The target is CsoR, a copper-sensing transcriptional repressor from Bacillota: MDENTDNKSCPSCHSEIAMGDERTSHHSEKTIRDLVNRMNRIEGQVRGVKGMIERHVYCDDVLNQIASVQSALNGVSKLLLEKHMKSCVREQLQEGDEEVIDEVLKTIFKMMK

The starting design is a 73-residue minibinder: PSKERVKRIIEIIFEATGGEKDDEKELISLLKRMMNNPAMAAAARSILRSIVPFFALQFTDDQRREVRRLLAQ

Predicted complex (target, then binder):
Amino acid sequence: MDENTDNKSCPSCHSEIAMGDERTSHHSEKTIRDLVNRMNRIEGQVRGVKGMIERHVYCDDVLNQIASVQSALNGVSKLLLEKHMKSCVREQLQEGDEEVIDEVLKTIFKMMK
Amino acid sequence: PSKERVKRIIEIIFEATGGEKDDEKELISLLKRMMNNPAMAAAARSILRSIVPFFALQFTDDQRREVRRLLAQ
């Protein structure tokens, strides 16, 4: 997505999220909950890494936990891209053509390390 | 000729990320095939616009300008 375009993408992917709770994404509350749950877990992992550093835990063990956090964030990124792309492209594909999206995502995910 | 623009944007993404050449060729081929089918051409363009933001932090300033220009067409 180009940050400076007026065409910010499909409406279902970028519903306005404000502090009010009357604005919802029709696309999927389940998707939002899954992403939030994953982020809550990552937040706990980051807090754990902080604690390990405060306790002077051996460097290799801390770095292993940081790698786990990075992997978890990468998973969130892949899920977010998948849901965004399927939402933005779905209206433009005929039934039965959805497999092409999965082929594209498979290749793209290899580049998201 | 928007197919050539699709190819160039994918090339820039792979240049910036260091992706495998075989994957690059496969993705270019897939998107070009979609562009040749009028029923799928808009989807191919949407796919391209959807993936660029996820790699844009890895672009040089020149690459970012070129991708922005290619997408504006």

The site is mostly helical and hydrophobic, with CsoR's Met85, Val89, Val100, Val104, Ile108 and Met111 accompanied by polar residues such as Gln92, Asp97 and Lys110. The binder meets it mainly through helices 2 and 3. Each variant makes changes to the working design, meaning the best binder so far. All structures and outcomes are computed predictions, untested in the lab.

## Variant 1: Larger side chains

What does p.Ala43Ile/p.Phe54Trp do on helix 3?

Result: It scores about level with the starting design, which stays. Binder Ile43 adds target Leu93 but loses alanine's backbone hydrogen bond to Gln92. The tryptophan trades target Leu81 for Asn74, Ser77 and Met112.

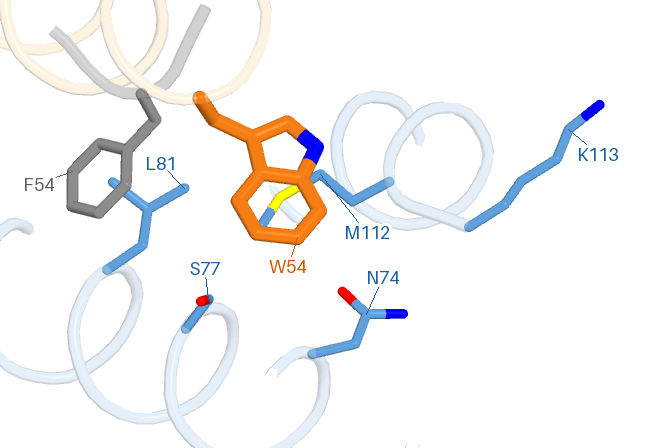
The p.Phe54Trp change, old side chain gray and new orange, with target residues including Asn74, Ser77 and Met112 in blue. Here and below, any dashes link polar atoms that lie close in one sampled model; the description keeps to bonds found in a majority of the models.

## Variant 2: Two alanines

Does p.Val52Ala/p.Pro53Ala matter?

Result: Computed binding holds steady, and neither change is kept. Alanine generally suits a helix better than proline, but neither of these helix 3 positions has a lasting target contact, before or after.

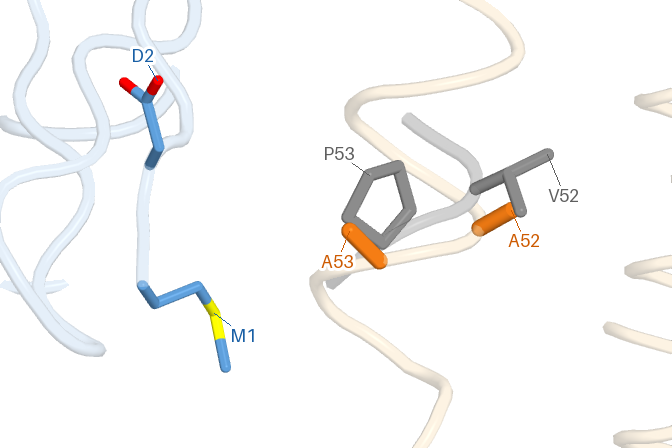
The p.Val52Ala/p.Pro53Ala changes with target Met1 and Asp2.

## Variant 3: Longer side chains

How does p.Ala42Arg/p.Ile47Met fare?

Result: The modelled interface improves, making this the working design. On helix 3, binder Ala42 only grazes target Gln92, whereas arginine hydrogen-bonds to it and reaches Ser9 and Cys10. Binder Met47 retains target Met85 and exchanges Val104 for Ile108. Extra reach and flexibility may help at either position.

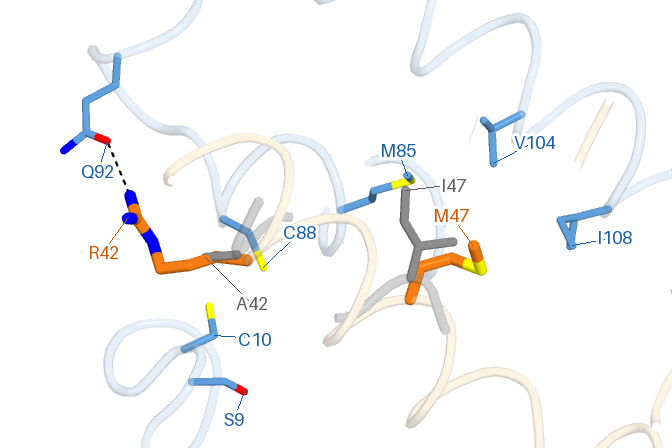
The p.Ala42Arg/p.Ile47Met changes with target Met85, Gln92 and Ile108, the old binder overlaid on the new pose.

## Variant 4: A ring and a charge

What follows from p.Met34Tyr/p.Phe54Lys?

Result: Computed binding goes down sharply. Binder Tyr34, on helix 2, keeps target Val100 but loses Met85. Binder Lys54 keeps target Met112 and trades packing against Ser77 for a hydrogen bond to Asn74, possibly poor compensation for losing a ring.

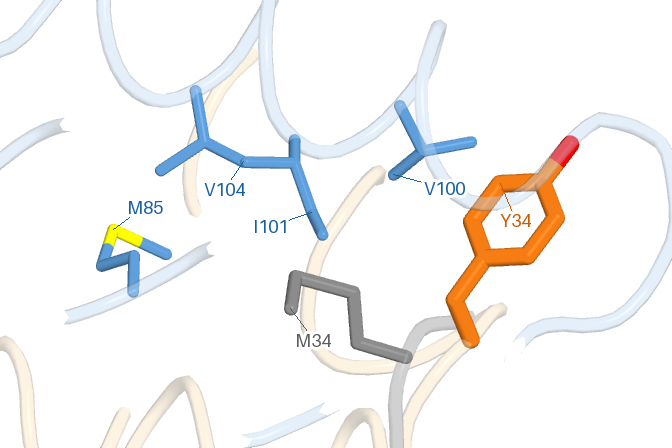
The p.Met34Tyr change with target Met85 and Val100.

## Variant 5: Branched side chains

What is the effect of p.Arg45Leu/p.Met47Ile?

Result: The predicted effect is negative. Binder Ile47 loses target Ile108, and the binder's Arg42 loses its hydrogen bond to target Gln92. Position 45 makes no persistent contact either way, so removing the methionine is the likelier cause.

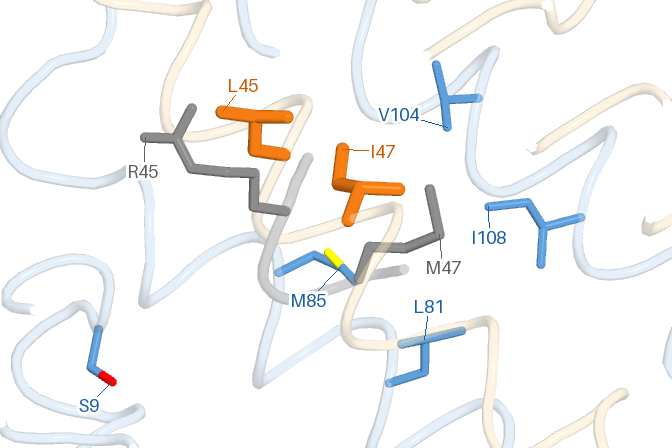
The p.Arg45Leu/p.Met47Ile changes with target Ser9, Met85 and Ile108.

## Variant 6: Scattered positions

Where does p.Met40Lys/p.Ser46Thr/p.Arg49Ala/p.Arg64Met land?

Result: It roughly ties with the working design and is not adopted. In a shifted pose, the binder's loop residue Lys40 keeps target Asp97 but loses Val100 and Ile101. The hydrogen bond from position 46 moves from target His84 to Gln92. Binder Ala49 and Met64 have no stable target partners.

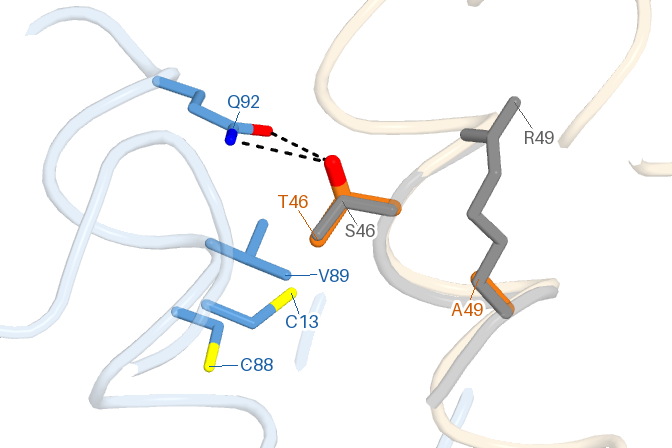
The p.Ser46Thr/p.Arg49Ala changes with target Cys13, Val89 and Gln92, the old binder overlaid on the new pose.

## Variant 7: Helices 2 and 3

What happens with p.Lys25Glu/p.Met34Leu/p.Arg42Pro/p.Ser46Thr?

Result: The modelled interaction gets weaker. Binder Pro42 cannot make arginine's hydrogen bond to target Gln92, and binder Leu34 loses target Met85. The threonine rests against target Cys88 without serine's bond to His84, while position 25 stays off the interface.

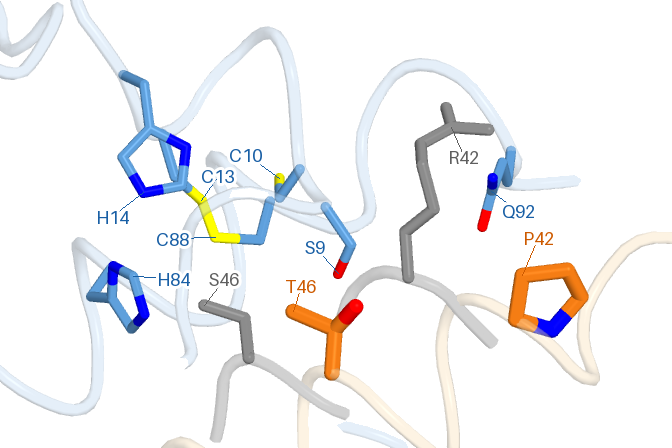
The p.Arg42Pro/p.Ser46Thr changes with target His84, Cys88 and Gln92.

## Variant 8: Rearranging positive charge

How does p.Leu27Ile/p.Ala39Lys/p.Arg42Val/p.Arg49Ser compare?

Result: It scores below the working design. Binder Ile27 adds target Ile108, but the lysine loses target Val89, and positions 42 and 49 disengage. Losing the contacts of binder Arg42 plausibly contributes.

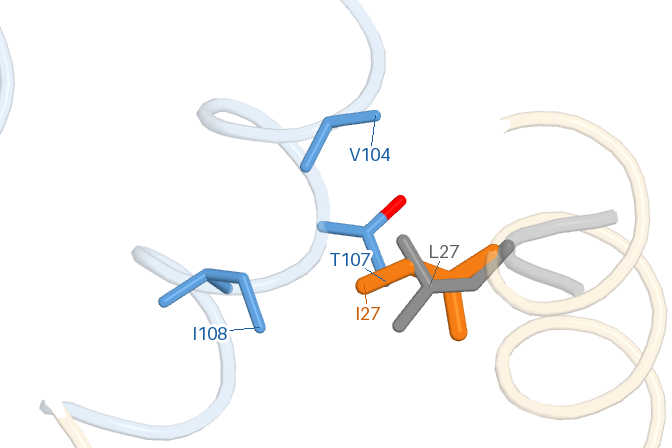
The p.Leu27Ile change with target Val104, Thr107 and Ile108.

## Variant 9: Around the loop

What comes of p.Leu31Arg/p.Asn37Gln/p.Met40Asn/p.Met47Tyr?

Result: The modelled interface deteriorates badly. The binder cannot be placed reliably, so its new contacts are unknown. Its Leu31, Met40 and Met47 cover hydrophobic target residues including Val104, Ile101 and Met85, which probably suit charged or polar replacements less well.

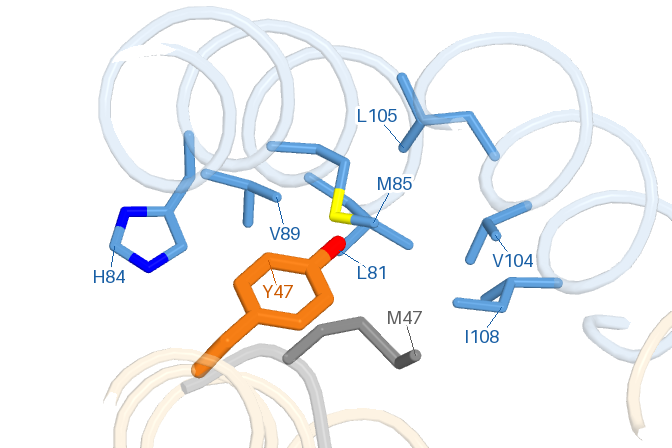
The p.Met47Tyr change with target Met85, Val104 and Ile108.

## Variant 10: Hydrophobic exchanges

Does p.Phe14Met/p.Leu30Phe make a difference?

Result: The predicted effect is strongly negative. Binder Met14, on helix 1, still meets target Met111, while the new phenylalanine trades target Glu103 for Val100. Elsewhere, some contacts form and others vanish, including the hydrogen bond to target Gln92. These exchanges do not explain so large a drop.

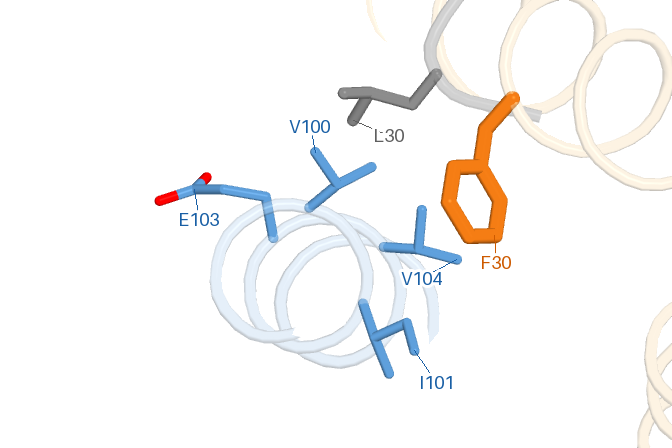
The p.Leu30Phe change with target Val100, Glu103 and Val104.

## Variant 11: Charge reversals

What does p.Glu26Lys/p.Arg33Leu/p.Arg49Glu/p.Phe54Ser bring?

Result: It scores far below the working design. Replacing binder Glu26 might relieve repulsion from target Glu103, but no dependable pose emerges to show this. Both arginines make only glancing contact, so losing the ring against target Ser77 and Met112 is one plausible cause.

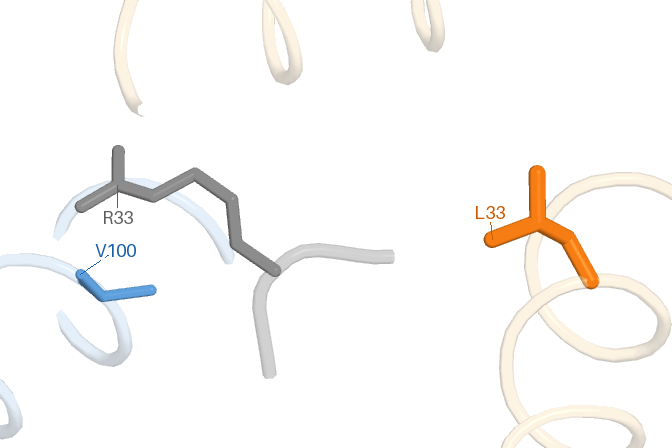
The p.Arg33Leu change with target Val100, the variant overlaid on the earlier design's pose.

## Variant 12: Loop and later helices

How does the binder respond to p.Met40Gly/p.Phe54Met/p.Phe55Tyr/p.Arg68Leu?

Result: The modelled interaction gets much weaker. Glycine gives up contact with target Asp97, Val100 and Ile101, and the pose moves. Binder Met54 reaches target Leu81, and the tyrosine hydrogen-bonds to the backbone of target Ile108, apparently without making up the loss. Position 68 remains uninvolved.

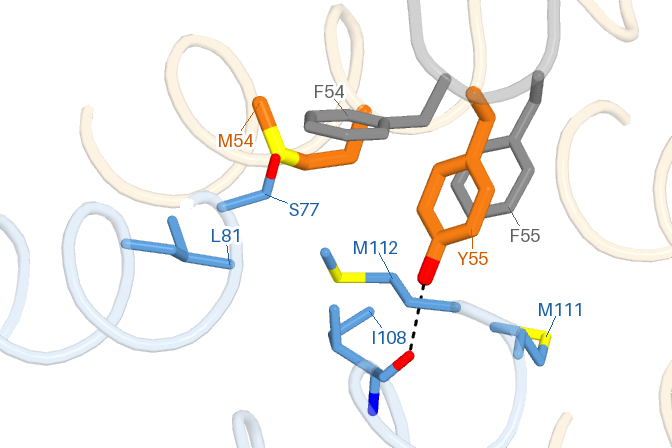
The p.Phe54Met/p.Phe55Tyr changes with target Leu81, Ile108 and Met112.

## Variant 13: Rings and methionines

What about p.Leu31Phe/p.Ser50Met/p.Pro53Met/p.Phe54Tyr?

Result: Computed binding goes up, and all four changes join the working design. Binder Ser50 only brushes the target, while methionine lies against target His84, Met85 and Cys88 in a shifted pose. That added packing may drive the gain, though it is not isolated. The new rings at 31 and 54 retain target Val104 and Met112 respectively, and position 53 stays off the interface.

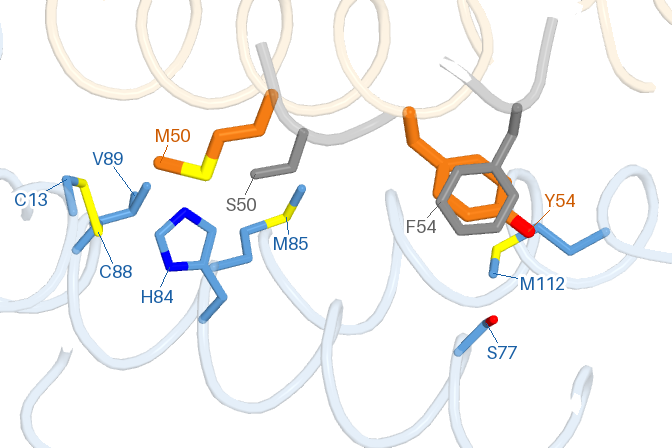
The p.Ser50Met/p.Phe54Tyr changes with target His84, Met85, Cys88 and Met112.

## Variant 14: Polar side chains

Which way does p.Met40Lys/p.Met50Ser go?

Result: The modelled interface deteriorates. Lysine forms a salt bridge with target Asp97 and serine a hydrogen bond with target His84, but packing against CsoR's Leu93, Met85 and Cys88 is lost. Since variant 6 tolerates the same lysine, position 50 is the likelier cause.

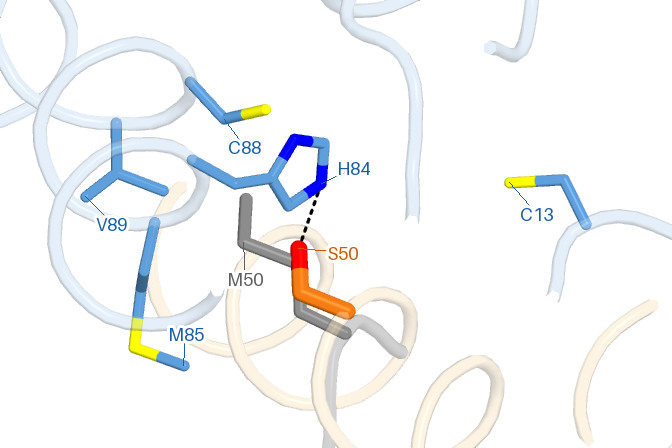
The p.Met50Ser change with target His84, Met85 and Cys88.

## Variant 15: Across three helices

How does p.Phe14Ile/p.Leu27Arg/p.Leu30Tyr/p.Arg42Glu perform?

Result: Computed binding goes down steeply, and the binder's placement becomes uncertain. Both original leucines sit against target Val104, where a charge or a bulky polar ring may fit poorly. The binder's partners for target Met111 and Gln92 change too, so the cause is unresolved.

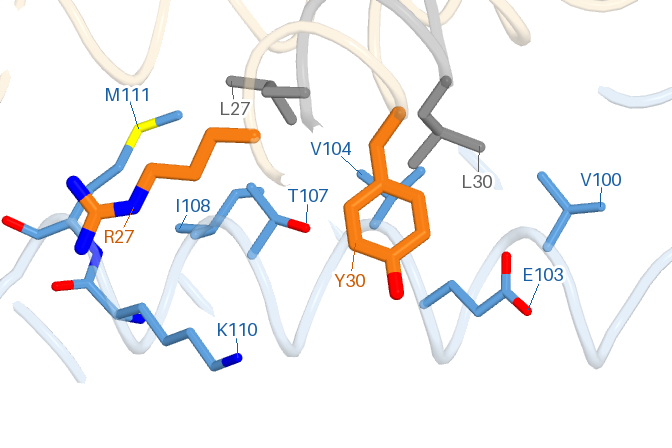
The p.Leu27Arg/p.Leu30Tyr changes with target Val100, Val104 and Thr107.

## Variant 16: Relocating rings

What is the outcome of p.Ile13Trp/p.Phe31Met/p.Arg42Tyr/p.Ala43His?

Result: The predicted effect is large and negative. Tryptophan gains target Ile108 and methionine keeps Val104, but tyrosine leaves target Gln92 for Cys10, and histidine leaves Leu93 for Met85 and Cys88. As the pose moves, binder Met47 loses target Val89 and Ile101, suggesting that helix 3 sits less well.

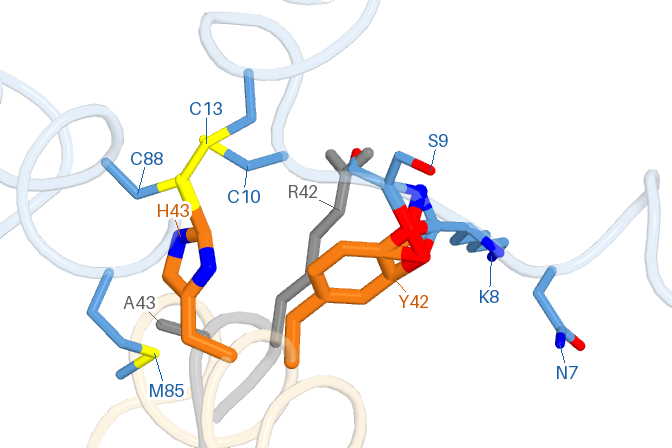
The p.Arg42Tyr/p.Ala43His changes with target Cys10, Met85 and Cys88, the old binder overlaid on the new pose.

## What the predictions favor

The best design is variant 13, which scores far above the start and has a confidently predicted interface. It carries p.Leu31Phe/p.Ala42Arg/p.Ile47Met/p.Ser50Met/p.Pro53Met/p.Phe54Tyr.

Its sequence: PSKERVKRIIEIIFEATGGEKDDEKELISLFKRMMNNPAMARAARSMLRMIVMYFALQFTDDQRREVRRLLAQ

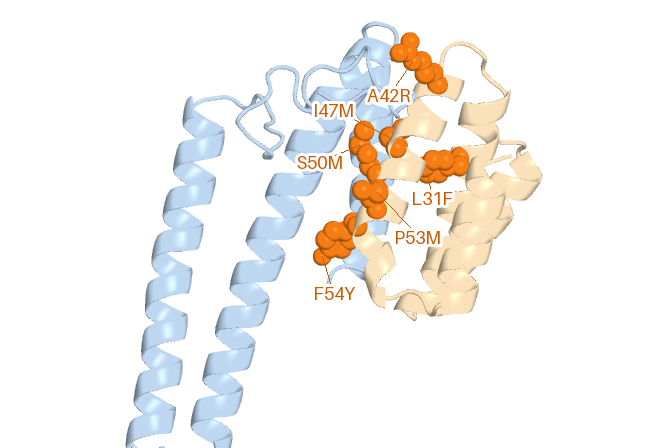
The final complex, target pale blue and binder pale orange, with side chains that differ from the start as orange spheres.

The predictions favor broad hydrophobic coverage of CsoR. On binder helix 3, flexible Met47 spans target Met85, Val89, Ile101 and Val104, while binder Met50 covers target His84, Met85 and Cys88. On helix 2, Leu27, Leu30, Phe31 and Met34 cover the target's Val100 and Val104. Binder Phe14, Ile51, Tyr54 and Phe55 meet the patch of target Ile108, Met111 and Met112, and position 54 appears to prefer an aromatic ring.

Polar contacts complete the interface: binder Asp23 forms a salt bridge with target Lys110, and binder Arg42 and Ser46 engage target Gln92. Every variant replacing that arginine scores lower, although each also carries other changes.

With the same caveat, the predictions argue against charge at binder positions 27 and 31, rings at 30 and 34, glycine at 40, and giving up hydrophobic packing merely to gain a hydrogen bond or salt bridge.